Designing a nanobody against acetone carboxylase

The target is an acetone carboxylase from Actinomycetota, or possibly one domain of it: MSGDRGTDAVLCSAKGCRAPARWALVWNNPKLHTPDREKVWTACDEHREQLAHHLAVRSFLRRVDPLA

The binder starts as this nanobody (VHH): QVQLVESGGGLVQAGGSLRLSCAASRYIFSRYPMAWFRRAPGKEREFVAAISGSGGRTYYADSVKGRFTISRDHAKNTVSLQMNSLRPEDTAVYYCAIVLDLDYIYTGKGAIYWGQGTRVTVSA

Modelled complex:
Amino acid sequence: MSGDRGTDAVLCSAKGCRAPARWALVWNNPKLHTPDREKVWTACDEHREQLAHHLAVRSFLRRVDPLA
Amino acid sequence: QVQLVESGGGLVQAGGSLRLSCAASRYIFSRYPMAWFRRAPGKEREFVAAISGSGGRTYYADSVKGRFTISRDHAKNTVSLQMNSLRPEDTAVYYCAIVLDLDYIYTGKGAIYWGQGTRVTVSA
Repeated sequence: MSGDRGTDAVLCSAKGCRAPARWALVWNNPKLHTPDREKVWTACDEHREQLAHHLAVRSFLRRVDPLA
Repeated sequence: QVQLVESGGGLVQAGGSLRLSCAASRYIFSRYPMAWFRRAPGKEREFVAAISGSGGRTYYADSVKGRFTISRDHAKNTVSLQMNSLRPEDTAVYYCAIVLDLDYIYTGKGAIYWGQGTRVTVSA
């Protein structure tokens, strides 16, 4: 993360990935979550489509937001 | 870039009130939970209050429940913390944060953007 923030870098959620996240994949599992609850996976550019697909085929994915 | 700007801190006598405000620079984050944390001298940062992205759910640390109220204004992309019945132990730097996931709010691990903080001093 560039320097004017008091935050640690947010990393891609893909297993073993250490790249900075550039995307928030917002999701909800209707069997487990109330409709207003939003879960988030983070993704770098290289893993965005893989992680989004994983959620989308289960109908969990609600949106993809840029983090930058 | 995301910026969070806190305001409203200052010096107040015990029993008094202050209202903190936090504005987020990017509208897209108006959909995300927001929280207040504080850091007292010599202590670790601790959770104070959080509000869901919709504004429909609020959460409070036991130490502030009944005295502090968190609210948000989606049109202005701001969150506020009304602090009543202040005590000297409330003295701290208060930080606003955008939180990705409320499941981890009490530890701060779900927070991705932090403000620079606003100082609150409560004199005896």

The target site combines strand residues A24, V26, K39, V40, T42, R62, R63, D65 and P66 with loop residues D8, V10, P35 to E38, L67 and A68. It mixes hydrophobic side chains with charges of both signs. Numbering runs sequentially along each chain and follows no antibody scheme.

All structures and outcomes here are computed predictions, untested by experiment. Each step mutates the parent sequence, meaning the best design so far. The first parent is the starting nanobody, which the model cannot place reliably on the target.

What does I28->K/L100->W do? Predicted binding is weaker. The pair adds a positive charge to the binder's CDR1 loop and a bulky ring to its CDR3 loop. Neither parent nor variant has a dependable placement, so contacts cannot show which mutation is responsible.

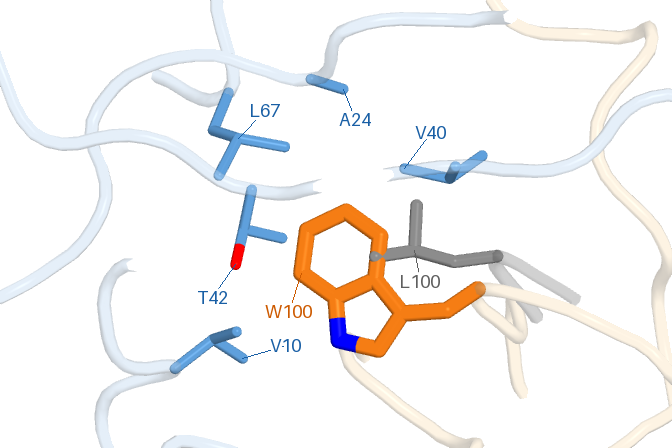
Binder mutation L100->W is shown with the old side chain in gray, the new one in orange, and target residues V10, A24, V40, T42 and L67 in blue. Here and below, any dashes link polar atoms that lie close in one sampled model; some don't hold up in repeat predictions, and the text doesn't count them.

How does L100->D fare on its own? It is predicted to be damaging. The binding mode remains uncertain, but this single mutation suggests that the position suits a hydrophobic leucine better than a short, charged aspartate.

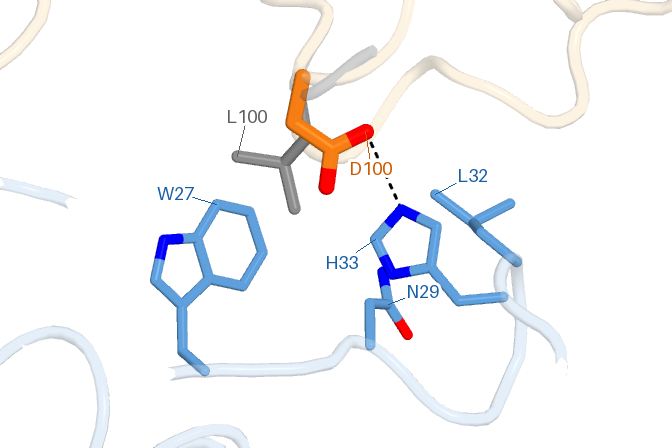
L100->D is shown with target W27, N29, L32 and H33, with the old binder superimposed on the new pose.

What follows from D103->E/I112->S, both in CDR3? Predicted affinity is about the same, and the parent sequence stays. One mutation lengthens an acidic side chain and the other makes a hydrophobic one small and polar, without settling the nanobody on the target.

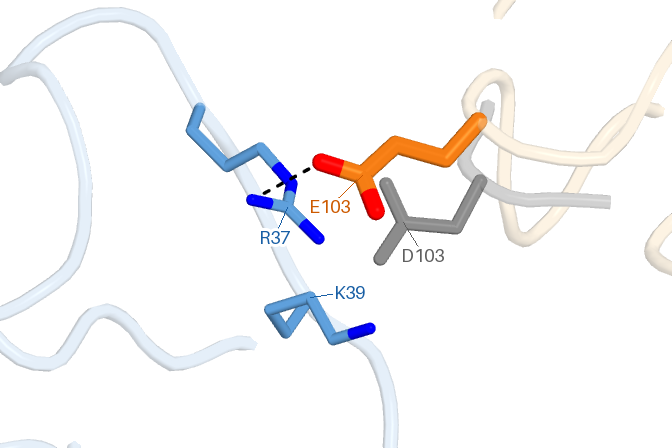
D103->E appears with target R37 and K39.

How does CDR1 respond to I28->N/R31->D? The variant is less likely to bind, by the model. It gives up a hydrophobic side chain and reverses a charge. With no trustworthy contacts, either could account for the result.

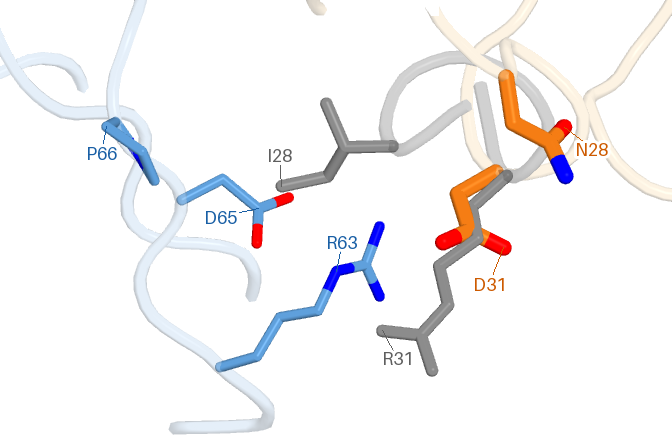
R31->D and I28->N are drawn with target R63, D65 and P66.

What about L100->H/D103->Q? This is a predicted loss, again without a reliable placement. The pair puts a polar ring in place of leucine and removes a negative charge. All three replacements of binder L100 occur in poorer designs, although only aspartate is tested alone.

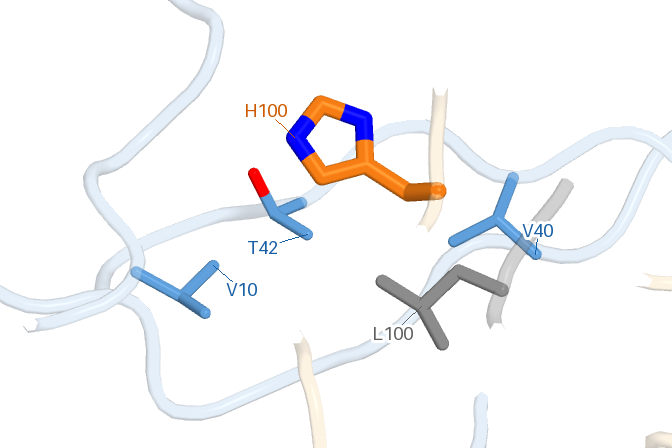
L100->H is shown with target V10, V40 and T42.

Does I112->K change anything? It is predicted to be tolerated, with no gain, and is not kept. The binding mode is still unresolved, but as with serine earlier, the design seems not to depend on this isoleucine.

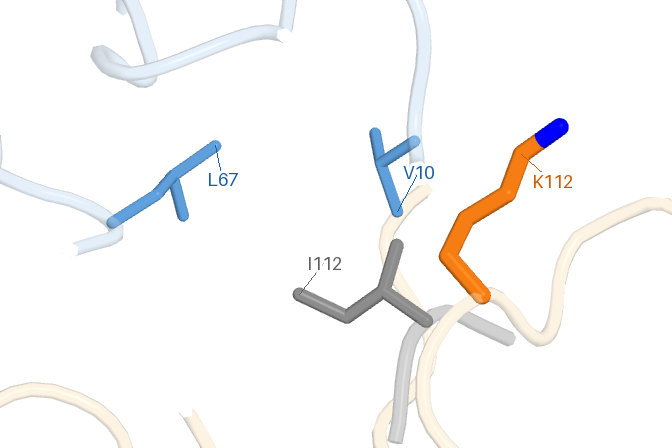
I112->K appears with target V10 and L67.

What happens with R57->S in CDR2? Predicted binding is essentially unchanged, so the parent sequence keeps its arginine. The model can place this variant, but the short serine only grazes target D36.

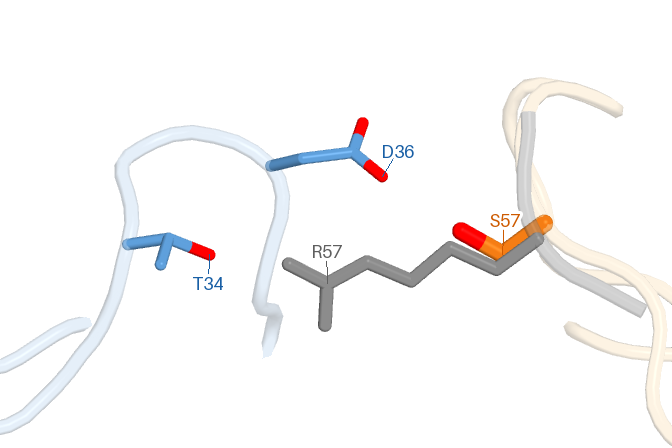
R57->S is drawn with target T34 and D36.

Where does Y32->A/Y113->F lead? Predicted affinity falls. CDR1 loses an aromatic ring and CDR3 loses a hydroxyl group. The first is the larger chemical change, but there are no dependable contacts to separate their effects.

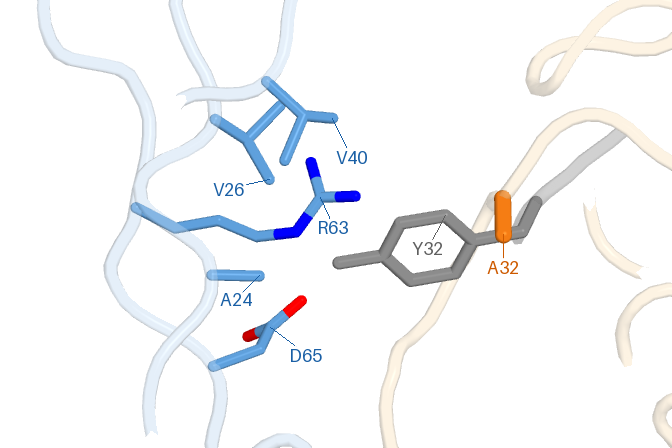
Y32->A is shown with target A24, V26, V40, R63 and D65.

And what of Y113->V alone? The prediction is about level with the parent sequence, which stays. The placement remains uncertain, and at this stage the binder appears not to need a ring at position 113.

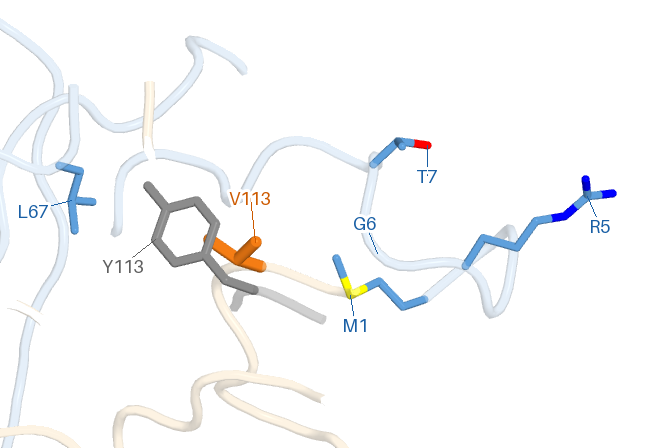
Y113->V appears with target M1, R5, G6, T7 and L67.

What is the effect of D101->N in CDR3? Predicted affinity holds steady, and the mutation is not carried forward. Asparagine keeps roughly the shape of aspartate without its charge, and no clear binding mode emerges.

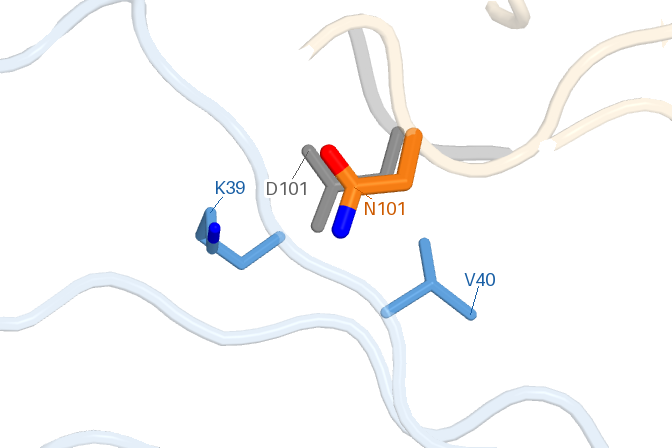
D101->N is drawn with target K39 and V40.

How does D101->Y compare? It too is predicted to be tolerated, and the aspartate stays. The large ring leaves the placement unresolved. Such indifference in a poorly placed binder may say little about what a formed interface would need.

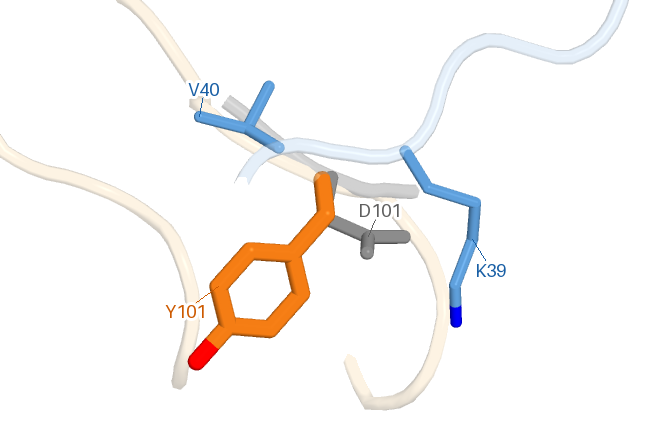
D101->Y is shown with target K39 and V40.

What does L102->Y do, one position along? It brings a large predicted gain and becomes the new parent sequence. The nanobody now has a well-defined placement, although the tyrosine itself only brushes target E38. Its neighbour, binder D101, lies against target K39, forms a salt bridge with it and hydrogen-bonds to the backbone of target V40. The tyrosine's light contact hardly explains so large an effect, so it may act by favoring a CDR3 shape that fits the site.

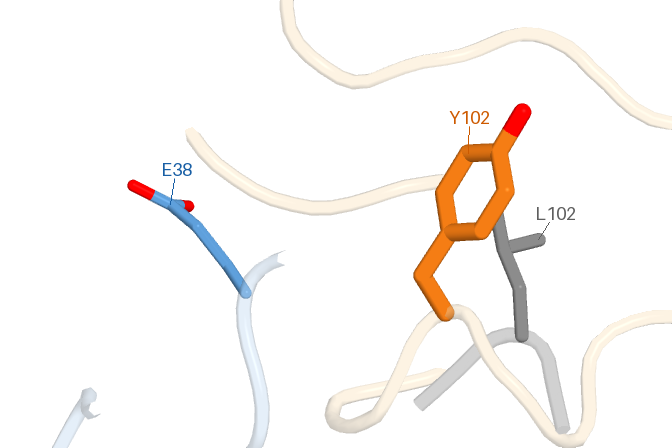
L102->Y appears with target E38.

How does the parent sequence take I28->T/D101->I? Predicted binding is far weaker. In the parent, binder I28 rests on target D65, while binder D101 engages target K39 and V40. In the variant, the defined placement is lost. An isoleucine side chain can form neither a salt bridge nor a hydrogen bond, which is a plausible cause, but the threonine may contribute too.

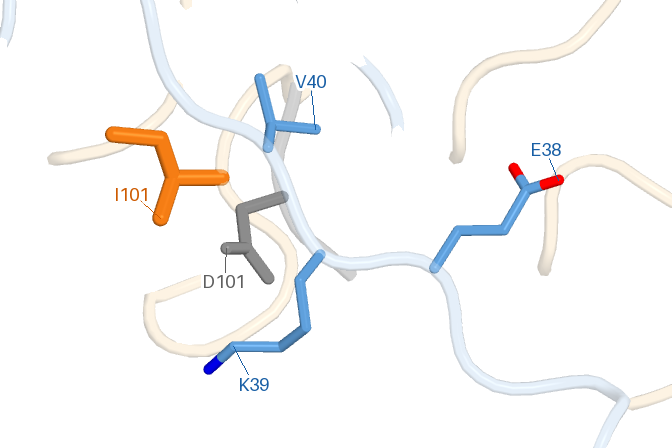
D101->I is drawn with target E38, K39 and V40.

What comes of M34->R in CDR1? It is predicted to be advantageous and joins L102->Y in the parent sequence. Neither side chain makes a lasting contact with the target, so the effect is presumably indirect. Binder Y102 now sits against target D36 and R37 and forms a backbone-to-backbone hydrogen bond with target E38. In exchange, binder D101 loses its salt bridge to target K39, and binder D103 loses close packing against that lysine. Position 34 usually faces into a nanobody's fold, so arginine may be shifting the nearby loops.

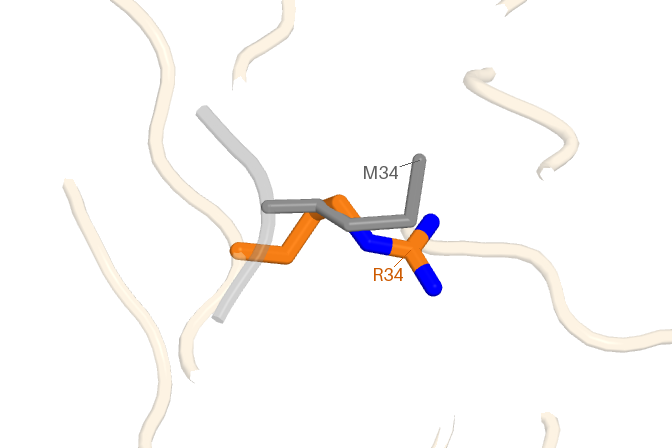
M34->R is shown alone, with no target residue near enough to draw.

What does I28->F/D103->W bring? The variant is far less likely to bind, by the model. Binder position 28 moves from target D65 and P66 to P66 and L67. Tryptophan still touches target R37 but cannot reproduce the aspartate's salt bridges to R37 and K39. The nanobody shifts, and its D101 pairs with target R37 while losing its hold on K39 and V40. Binder R57 also loses its salt bridge to target D36. Added bulk and lost charge are both plausible causes.

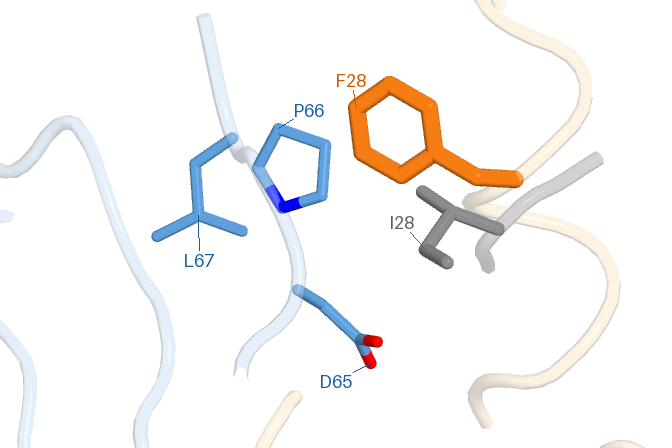
I28->F appears with target D65, P66 and L67.

How does Y102->F turn out? Predicted affinity falls sharply, though only a hydroxyl group is removed. Tyrosine lies along target D36, R37 and E38, whereas phenylalanine keeps no stable contact. The nanobody moves, losing the salt bridge from its R57 to target D36, the packing of its L100 against target L67, and that of its D103 against target R37. New contacts with target V10, K39 and L67 do not compensate. Since leucine also does poorly here, the hydroxyl may help position the loop, although the contacts show no hydrogen bond from it to the target.

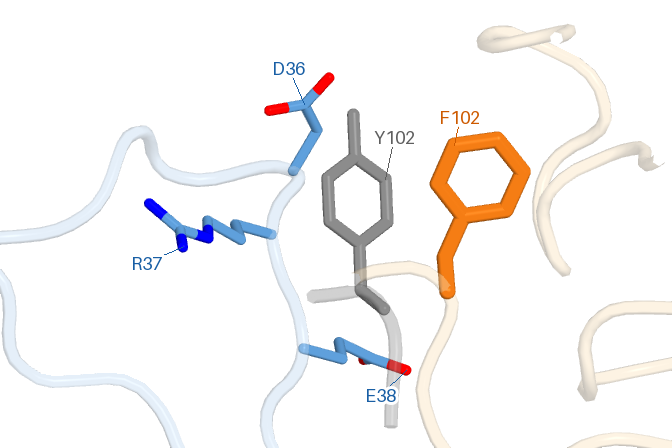
Y102->F is drawn with target D36, R37 and E38.

What results from R26->N/R57->Y? This step is a large predicted loss. Binder R26 hydrogen-bonds to the backbone of target P66 and L67, while the shorter asparagine makes no persistent contact. Tyrosine at binder position 57 still lies against target D36 but cannot form a salt bridge. In the shifted complex, binder S54 gains a hydrogen bond to target D36, but binder R31 loses its salt bridge to target D65, and binder D101 releases target K39 and V40. Either arginine, or both, may be important.

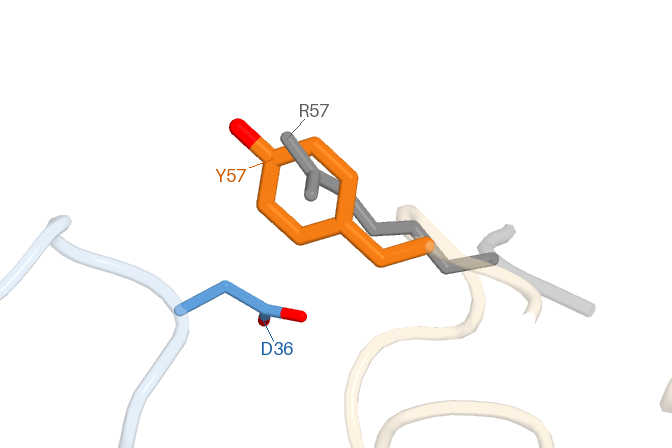
R57->Y is shown with target D36.

What about R26->S/R57->W at the same positions? The pair is predicted to be severely damaging. The parent's arginines reach the backbone of target P66 and L67 and the charge of target D36, and the variant can no longer be placed reliably. This fits a need for long, positive side chains, though again neither position is tested alone.

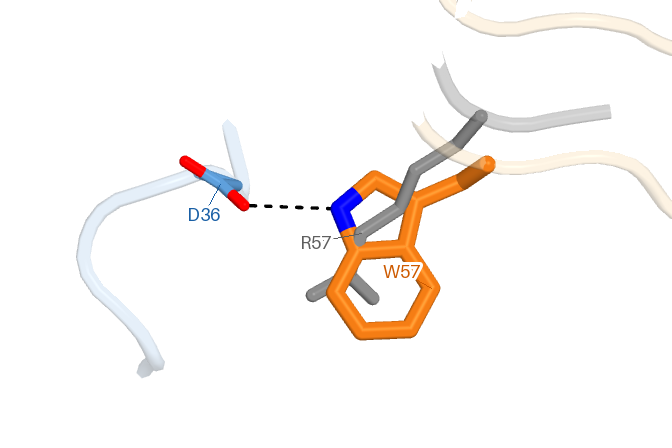
R57->W appears with target D36.

How does S54->R/I112->V fare? Predicted binding is stronger, and both mutations are kept. In CDR2, serine only skims target D36, while arginine lies against target D36 and E38 and hydrogen-bonds to the backbone of P35. A positive side chain plausibly suits this acidic pair, despite the like charge of target R62 nearby. Binder position 112 stays peripheral, going from a faint contact with target V10 to faint contacts with D8 and V10. Binder D101 regains its salt bridge to target K39, and binder I28 loses its packing against target P66. The contacts point toward the arginine, but the paired step cannot assign the credit.

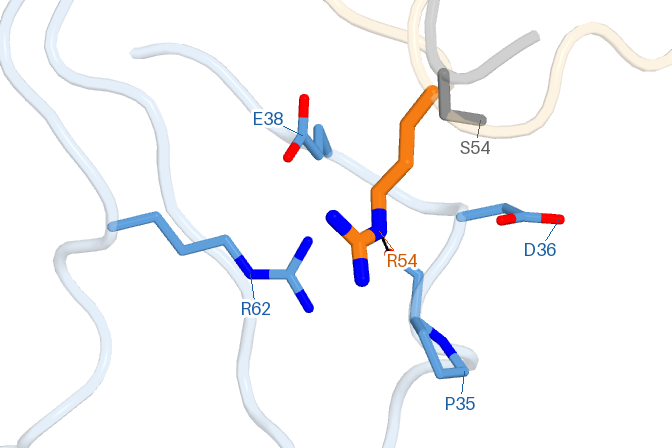
S54->R is drawn with target P35, D36, E38 and R62.

The best design overall carries M34->R/S54->R/L102->Y/I112->V. Its interface is confidently modelled, and its predicted binding is far stronger than that of the starting nanobody.

Its sequence is: QVQLVESGGGLVQAGGSLRLSCAASRYIFSRYPRAWFRRAPGKEREFVAAISGRGGRTYYADSVKGRFTISRDHAKNTVSLQMNSLRPEDTAVYYCAIVLDYDYIYTGKGAVYWGQGTRVTVSA

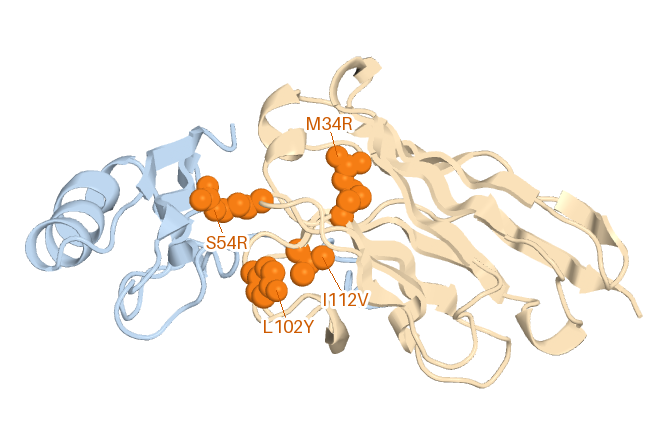
The whole final complex shows the target in pale blue and the binder in pale orange, with side chains that differ from the start as orange spheres.

For this target, the predictions favor a CDR3 that runs along target residues 36 to 40 with a hydrophobic, acidic, aromatic, acidic pattern. Binder L100 rests on target V40 and L67, and binder D101 engages target K39 and the backbone of V40. Binder Y102 follows target D36 to E38, and binder D103 pairs with target R37 and K39. Tyrosine at 102 has the clearest support, since both leucine and phenylalanine are predicted to be far worse.

Around that core, the predictions favor arginines: binder R54 and R57 at the target's acidic loop, binder R26 at the backbone of target P66 and L67, and binder R31 at target D65. Their support comes from contacts and paired mutations, so it is less certain. Binder R34 helps as a single mutation, apparently from outside the interface. Hydrophobic and aromatic CDR1 residues complete the surface, with binder I28 on target D65, binder F29 on target L67, and binder Y32 on target V26 and D65. Binder positions 112 and 113, near target V10, look more permissive, though mostly on evidence from before the placement settled.

The predictions argue against an acid at binder position 100, removing the hydroxyl at 102, and combinations that trade the charges at 26, 57, 101 or 103 for neutral side chains. Positions 57 and 101 seem indifferent in early steps, so such tolerance needs checking again once the modelled interface has formed.